The surface this binder covers on FlaF, a flagellar biosynthesis regulatory protein from Hyphomicrobiales, is a mostly helical, leucine-rich strip edged by aromatic and polar residues. The 75-residue minibinder lays its second helix along the strip, with its third helix alongside.

Target sequence: MVSVRQLSADTLRHREAEFLMASASRLVSIKSDRNTQPQLSDALTDNLHIWNLIVDNLMSEPDCPFSTSLCLQTAALAATVLRYTHDAMHQPAPTAVHLLVTLNRELAAAFCTESTFVT

Starting binder: LEERLRRALSPRNFHLLMLYLRTAEILIEHLRREAAATGDPRLAEAAAEIERNKEEILREAEEYVRRVEEAERRR

Predicted starting complex, target first:
Amino acid sequence: MVSVRQLSADTLRHREAEFLMASASRLVSIKSDRNTQPQLSDALTDNLHIWNLIVDNLMSEPDCPFSTSLCLQTAALAATVLRYTHDAMHQPAPTAVHLLVTLNRELAAAFCTESTFVT
Amino acid sequence: LEERLRRALSPRNFHLLMLYLRTAEILIEHLRREAAATGDPRLAEAAAEIERNKEEILREAEEYVRRVEEAERRR
Repeated sequence: MVSVRQLSADTLRHREAEFLMASASRLVSIKSDRNTQPQLSDALTDNLHIWNLIVDNLMSEPDCPFSTSLCLQTAALAATVLRYTHDAMHQPAPTAVHLLVTLNRELAAAFCTESTFVT
Repeated sequence: LEERLRRALSPRNFHLLMLYLRTAEILIEHLRREAAATGDPRLAEAAAEIERNKEEILREAEEYVRRVEEAERRR
């Protein structure tokens, strides 16, 4: 059972982590071949939408002096992830899918590893 | 440094910074691995550019933290 204090501290980040993990699991479950290419393309599109949602939520209304720089560099990295996703949709590349799965899992772990004790 | 950043930044800006840093680290490693496997110098260049930008963001973040901490000491 999740404590009320844990829910209030990082509920949004935990929900986002759940979306990232579910998308990673879907991507892993789809074998890359001609018969599954439409399923892989749909899963990649959904993963891109999850990423865009998370980035947009985090980048909206920046409130500190270096946040313009951070937003620009985050946008550049997101563009790189988009390019890999788009390439995988047209020519399946196991390394590109593996990269996306790794990104999802590492970000989900980062969003859930707050060092707060539950009391 | 992480704990100092958590105290000085809003939760949104802290998580954006963490997202950026983790994504950058993973992309750098991926690009370097692919550059070694393919011999494509453009991938190594891309990794180096991301690394330079990551280091600049870290410098800016630490500078901001120092300014916040200095302002708190003046009270």

All structures and binding effects described here are computed predictions, and none is an experimental finding. Each mutant is compared with the template, the best design up to that point.

## Mutant 1: E60Y

After E60Y, the predicted affinity for the target is higher. In binder helix 3, Glu60 rests against target Phe66 and hydrogen-bonds to Ser69. Tyrosine gives up that bond but packs against both residues, plausibly offering the phenylalanine more nonpolar surface. Elsewhere, binder Glu34 gains a hydrogen bond to target Tyr84, and binder Arg6 loses its salt bridge to target Glu114. This mutant becomes the template.

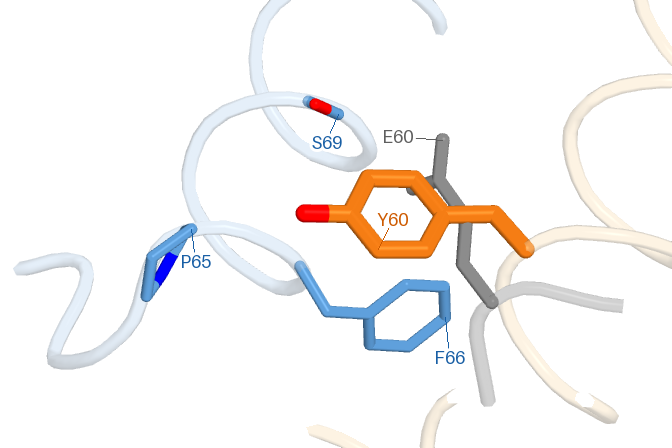
E60Y beside target Pro65, Phe66 and Ser69, with the old side chain gray, the new one orange and target residues blue. Dashes in these pictures mark polar contacts in a single prediction; the text counts only contacts that most of the models share.

## Mutant 2: I26V/A46K

Once I26V/A46K is made, the binder is expected to grip the target more tightly than the template does. In helix 2, the smaller Val26 keeps target Thr102 and Leu103 and exchanges Glu106 for Leu99, a more natural hydrophobic partner. In helix 3, Ala46 has no lasting contact, while Lys46 approaches the like charge of target Arg83, which hardly explains a gain. Neither mutation is tested alone, and both are carried forward.

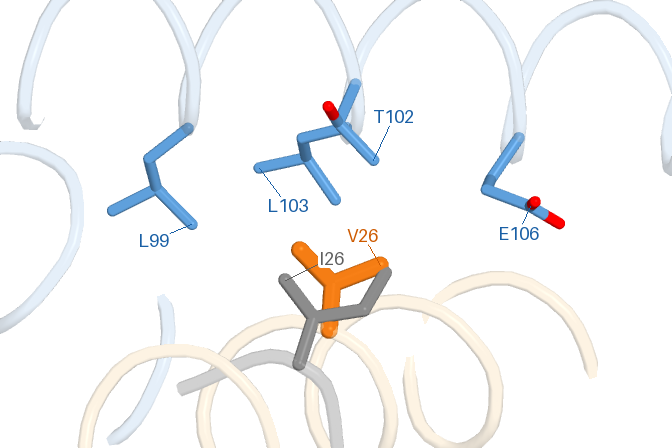
I26V among target Leu99, Thr102, Leu103 and Glu106.

## Mutant 3: L9W/L19T/H30T

With L9W/L19T/H30T, predicted binding gets much worse. In the template, loop residue Leu9 touches target Phe66, Leu19 meets target Leu58 and Leu107, and His30 lies against target Tyr84, Thr95 and Leu99. The mutant cannot be placed reliably, so its contacts are unknown. The short threonines may leave gaps, or tryptophan may crowd the loop.

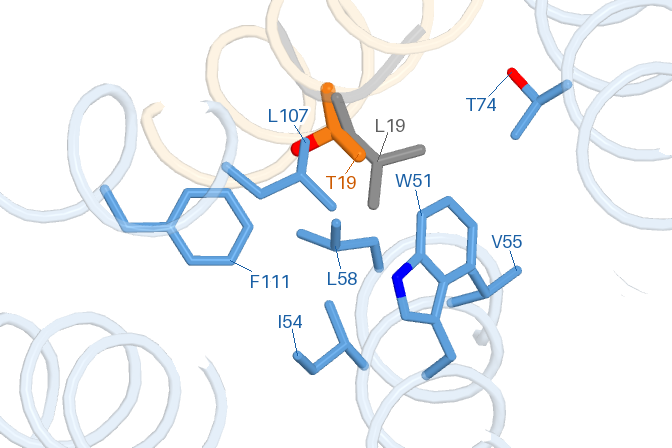
L19T laid onto the template's pose, near target Trp51, Leu58 and Leu107.

## Mutant 4: L17I/L27D

L17I/L27D appears highly detrimental to modelled binding, and no dependable complex emerges. Binder Leu17 normally covers target Phe66 and Leu70, while binder Leu27 nestles among target Leu77, Thr80, Tyr84 and Leu99. Burying aspartate's charge in that largely nonpolar pocket is probably costly, though the isoleucine may contribute too.

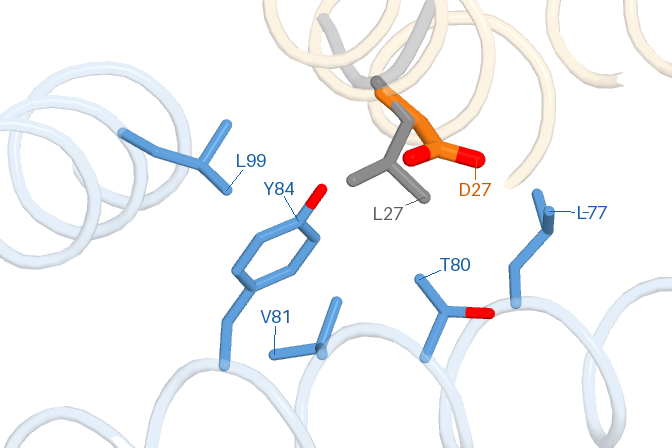
L27D laid onto the template's pose, among target Leu77, Thr80, Tyr84 and Leu99.

## Mutant 5: R12L/L19F/V26A

The predicted effect of R12L/L19F/V26A on binding, judged against the template, is a large reduction. Binder Arg12 hydrogen-bonds to target Ser60 and the Asn57 backbone, which a leucine side chain cannot do. Farther along helix 2, Phe19 adds bulk and Ala26 removes hydrophobic surface. With no trustworthy bound structure, all three remain possible causes.

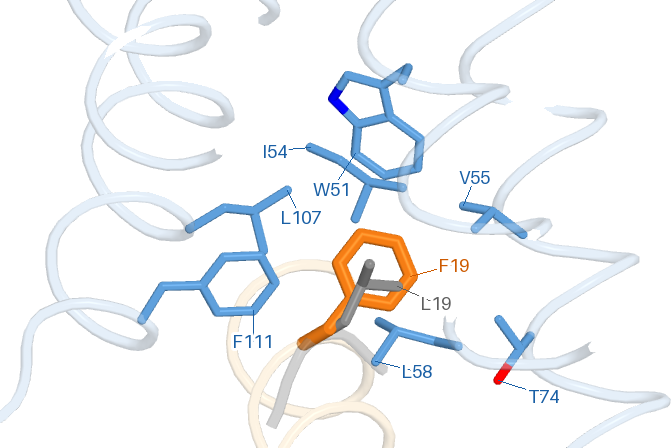
L19F laid onto the template's pose, near target Trp51, Val55, Leu58 and Leu107.

## Mutant 6: L17I/R22E

If the binder takes on L17I/R22E, its engagement with the target is predicted to be severely impaired. Binder Arg22 forms a salt bridge with target Glu106, so glutamate could turn attraction into repulsion, although the mutant's placement is uncertain. L17I also occurs in mutant 4, and its branching near the backbone may itself suit this helix poorly.

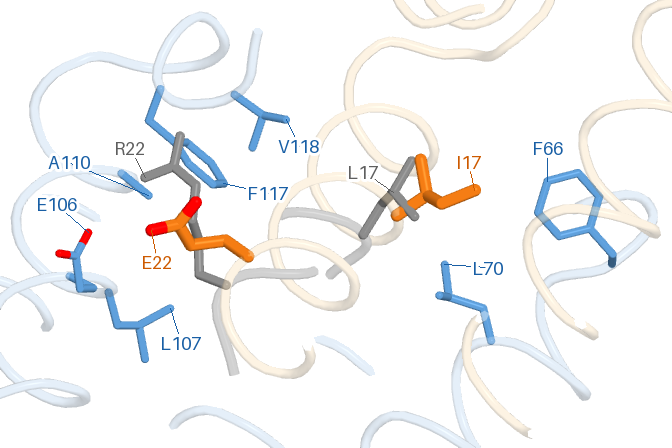
R22E and L17I with target Phe66, Leu70, Glu106 and Leu107.

## Mutant 7: I57Y

After I57Y, the computed affinity is far lower. Ile57, in binder helix 3, fits against target Ser69 and Leu70. No reliable pose shows where the tyrosine goes, but this lone mutation suggests that the space cannot accommodate a large, polar-tipped ring.

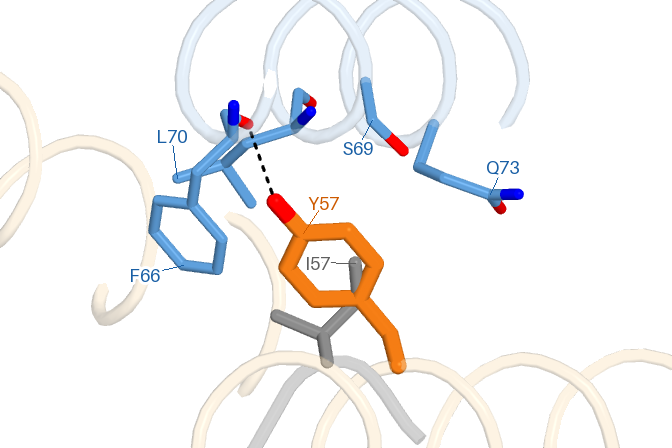
I57Y beside target Phe66, Ser69, Leu70 and Gln73.

## Mutant 8: Y20L/I50L

Once Y20L/I50L is made, the binder is expected to hold the target far more loosely. Binder Tyr20 spans target Leu70, Gln73, Thr74 and Leu77, and binder Ile50 reaches the same Leu77 from helix 3. The new contacts cannot be established, but leucine probably covers less of this patch than the tyrosine ring does.

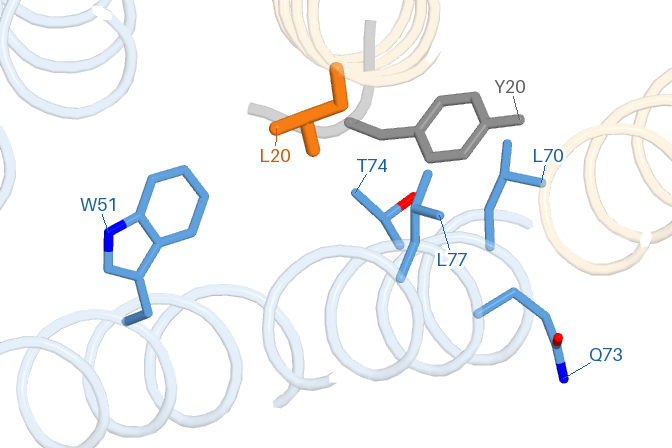
Y20L with target Trp51, Leu70, Gln73, Thr74 and Leu77.

## Mutant 9: R12S/N13G/L27F

When it comes to R12S/N13G/L27F, modelled binding gets much worse. Binder Ser12 touches target Glu61 but lacks arginine's hydrogen bonds, and Gly13 only grazes target Asp63, to which asparagine is hydrogen-bonded. Binder Phe27 keeps target Thr80, Tyr84 and Leu99 but loses Leu77. Missing polar anchors and a poorer pocket fit could both matter.

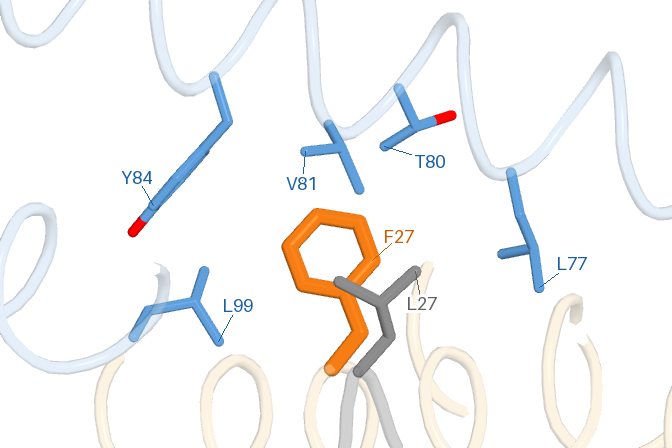
L27F among target Leu77, Thr80, Val81, Tyr84 and Leu99.

## Mutant 10: A61G

A61G appears inconsequential for predicted binding. The methyl group of Ala61, in binder helix 3, meets target Phe66, which glycine scarcely reaches. That small contact seems dispensable, perhaps because other binder residues also cover the ring. The template keeps alanine.

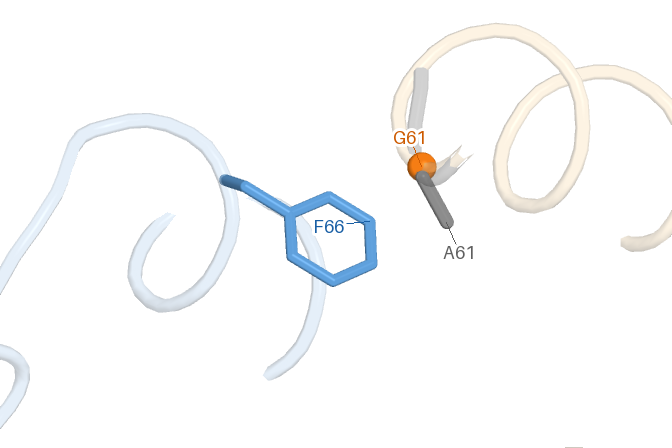
A61G next to target Phe66.

## Mutant 11: L27T/I50Y

The computed effect of L27T/I50Y on binding is a steep reduction, with no credible bound arrangement. Binder Leu27 and Ile50 both press on target Leu77. Threonine may underfill the pocket around the former, while tyrosine may overfill the space of the latter.

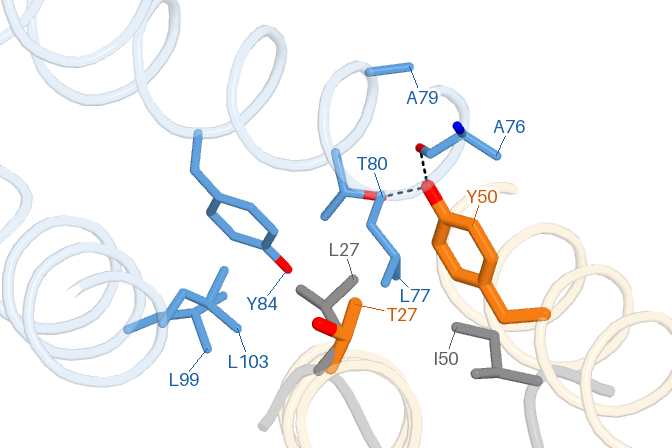
L27T and I50Y near target Leu77, Thr80, Tyr84 and Leu99.

## Mutant 12: N13D

If the binder takes on N13D, its engagement is expected to be preserved. Binder Asn13 hydrogen-bonds to target Asp63 and touches Cys64. Aspartate bonds to the backbone of both but brings a negative charge close to Asp63, and binder Leu9 loses target Phe66. These effects may cancel, and the template retains asparagine.

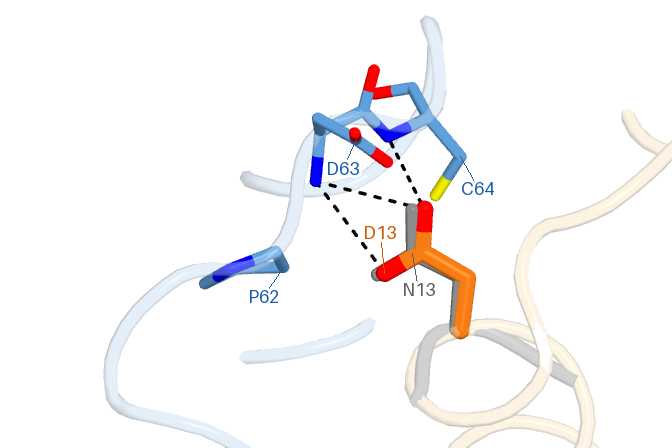
N13D beside target Pro62, Asp63 and Cys64.

## Mutant 13: L16G/L19F/A24L

After L16G/L19F/A24L, predicted affinity is much lower, and the binder's position is unresolved. In the template, Leu16 sits among target Leu58, Met59, Leu70 and Thr74. Glycine would vacate that site and could loosen helix 2. Added bulk may also interfere at binder position 19, or at 24, where alanine just brushes target Leu77.

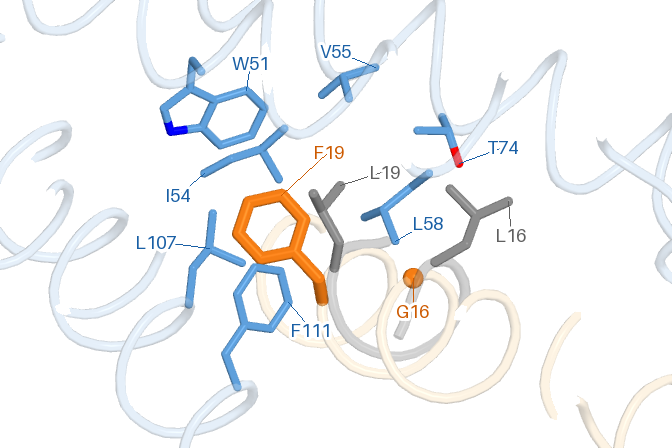
L19F and L16G laid onto the template's pose, near target Trp51, Leu58, Thr74 and Leu107.

## Mutant 14: H30E

Once H30E is made, the binder is predicted to grip about as tightly as the template. Glu30 keeps target Leu99 but drops histidine's contacts with Tyr84 and Thr95. In possible compensation, binder Leu27 reaches target Val81, and binder Tyr60 hydrogen-bonds to the backbone of target Phe66. The mutation is not kept.

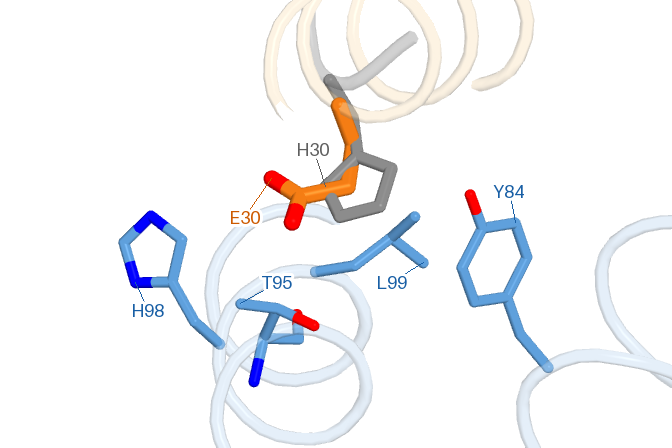
H30E with target Tyr84, Thr95, His98 and Leu99.

## Mutant 15: H30Y/L31E/Y60E

With H30Y/L31E/Y60E, predicted binding gets better. Binder Tyr30 retains histidine's partners, adds target Ala96 and hydrogen-bonds to Thr95. Where Leu31 only skims target Tyr84, Glu31 packs against it and forms a hydrogen bond, while binder Glu34 loses its own bond to that tyrosine. Binder position 60 returns to glutamate and regains its bond to target Ser69.

Combining packing with hydrogen bonds plausibly suits this partly polar edge, though no single mutation can be credited. All three enter the template.

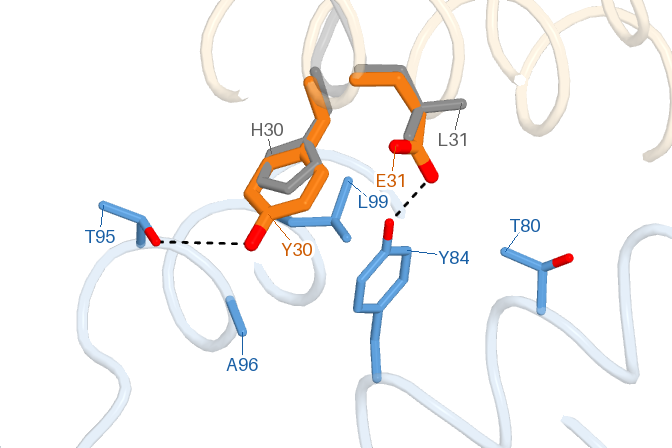
H30Y and L31E with target Thr80, Tyr84, Thr95, Ala96 and Leu99.

## Mutant 16: R6K/S10Y/Y20V

R6K/S10Y/Y20V appears strongly detrimental to computed binding. Binder positions 6 and 10 make only glancing contacts before and after. Val20 still meets target Gln73, Thr74 and Leu77 but no longer reaches Leu70, and binder Leu17, Leu19 and Leu27 lose target Phe66, Val55 and Leu77, respectively. Removing the ring may unsettle packing along helix 2.

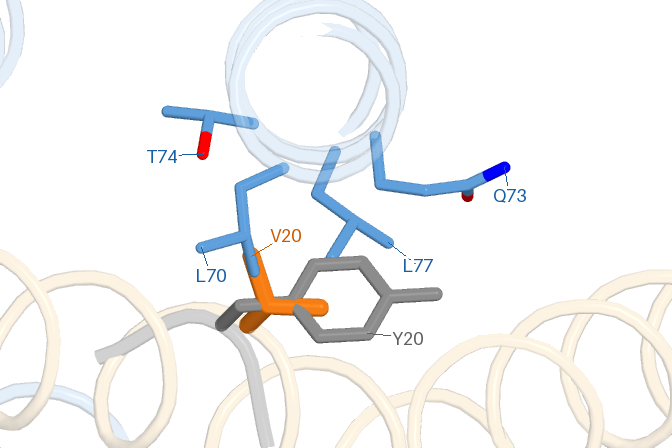
Y20V facing target Leu70, Gln73, Thr74 and Leu77.

## Mutant 17: R12K/L19F/Y20L

Judged against the template, the predicted effect of R12K/L19F/Y20L is a reduction in binding. Binder Lys12 stays on target Leu58 but loses the hydrogen bond to Ser60, and binder Leu20 lets go of target Thr74. Phe19 adds contacts with target Ile54 and Thr74, yet that wider reach does not bring a net gain in this combination.

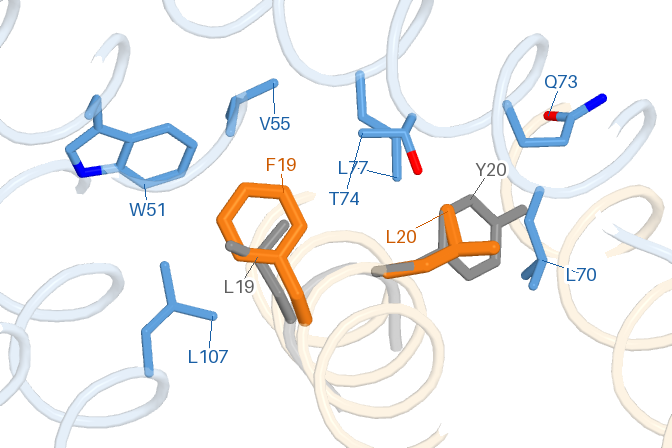
L19F and Y20L among target Trp51, Val55, Leu70, Thr74 and Leu77.

## Mutant 18: S10A/Y30K/E60D

If the binder takes on S10A/Y30K/E60D, its modelled engagement is greatly impaired. Ala10 sheds only a faint contact with target Asp63. Binder Lys30 keeps target Tyr84 and Leu99 but loses Ala96 and the bond to Thr95, while the shorter Asp60 no longer bonds to target Ser69. Weakening both ends of the interface together may explain the drop.

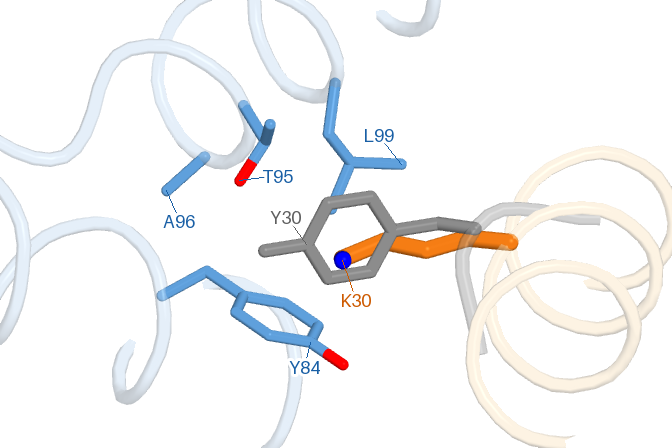
Y30K near target Tyr84, Thr95, Ala96 and Leu99.

## Mutant 19: L17K

After L17K, the predicted affinity is far lower. Lysine still touches target Phe66 but loses leucine's contact with Leu70. Binder Asn13 also loses its hydrogen bond to target Asp63, and binder Leu16 and Leu19 part from target Thr74 and Val55. A charge on this hydrophobic patch apparently disturbs the neighboring turns of helix 2.

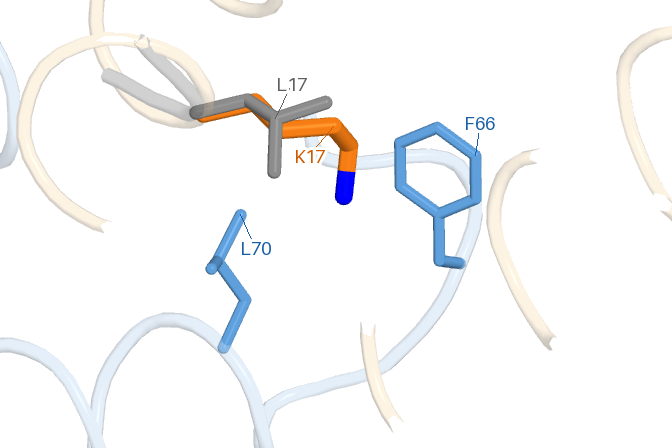
L17K beside target Phe66 and Leu70.

## The resulting design

The best design is mutant 15, which is predicted to bind far better than the starting binder. It carries I26V/H30Y/L31E/A46K, with position 60 back at its original glutamate.

Final sequence: LEERLRRALSPRNFHLLMLYLRTAEVLIEYERREAAATGDPRLAEKAAEIERNKEEILREAEEYVRRVEEAERRR

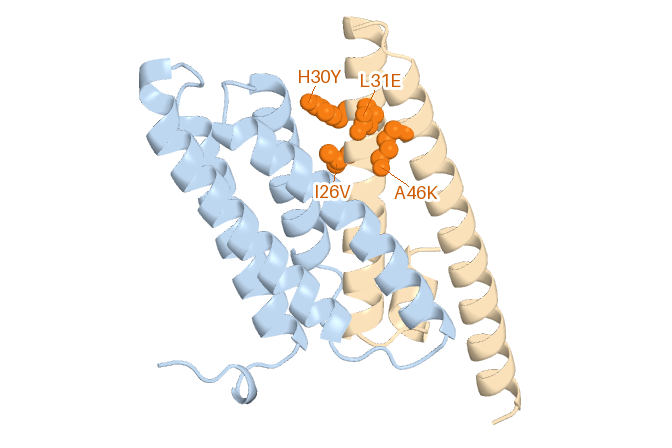
The final complex, with the target pale blue, the binder pale orange and side chains that differ from the start as orange spheres.

## What FlaF wants from a binder

The predictions favor a continuous hydrophobic face on binder helix 2: leucines at 16, 17, 19 and 27, tyrosine at 20 and a compact valine at 26, supported by Ile50 and Ile57 from helix 3. The evidence is most direct for Leu17 and Ile57, since the others change only in combination.

Around this core, the favored designs make polar contacts. At one end, binder Arg12, Asn13 and Glu60 bond to target Ser60, Asp63 and Ser69, although aspartate is tolerated at 13 and tyrosine also does well at 60. At the other, binder Tyr30 and Glu31 bond to target Thr95 and Tyr84. Between them, binder Arg22 faces the opposite charge of target Glu106.

The predictions argue against charge at binder positions 17 and 27, a bulky ring at 57, and combinations that shrink the core leucines or Tyr20 or strip hydrogen bonds from the edges.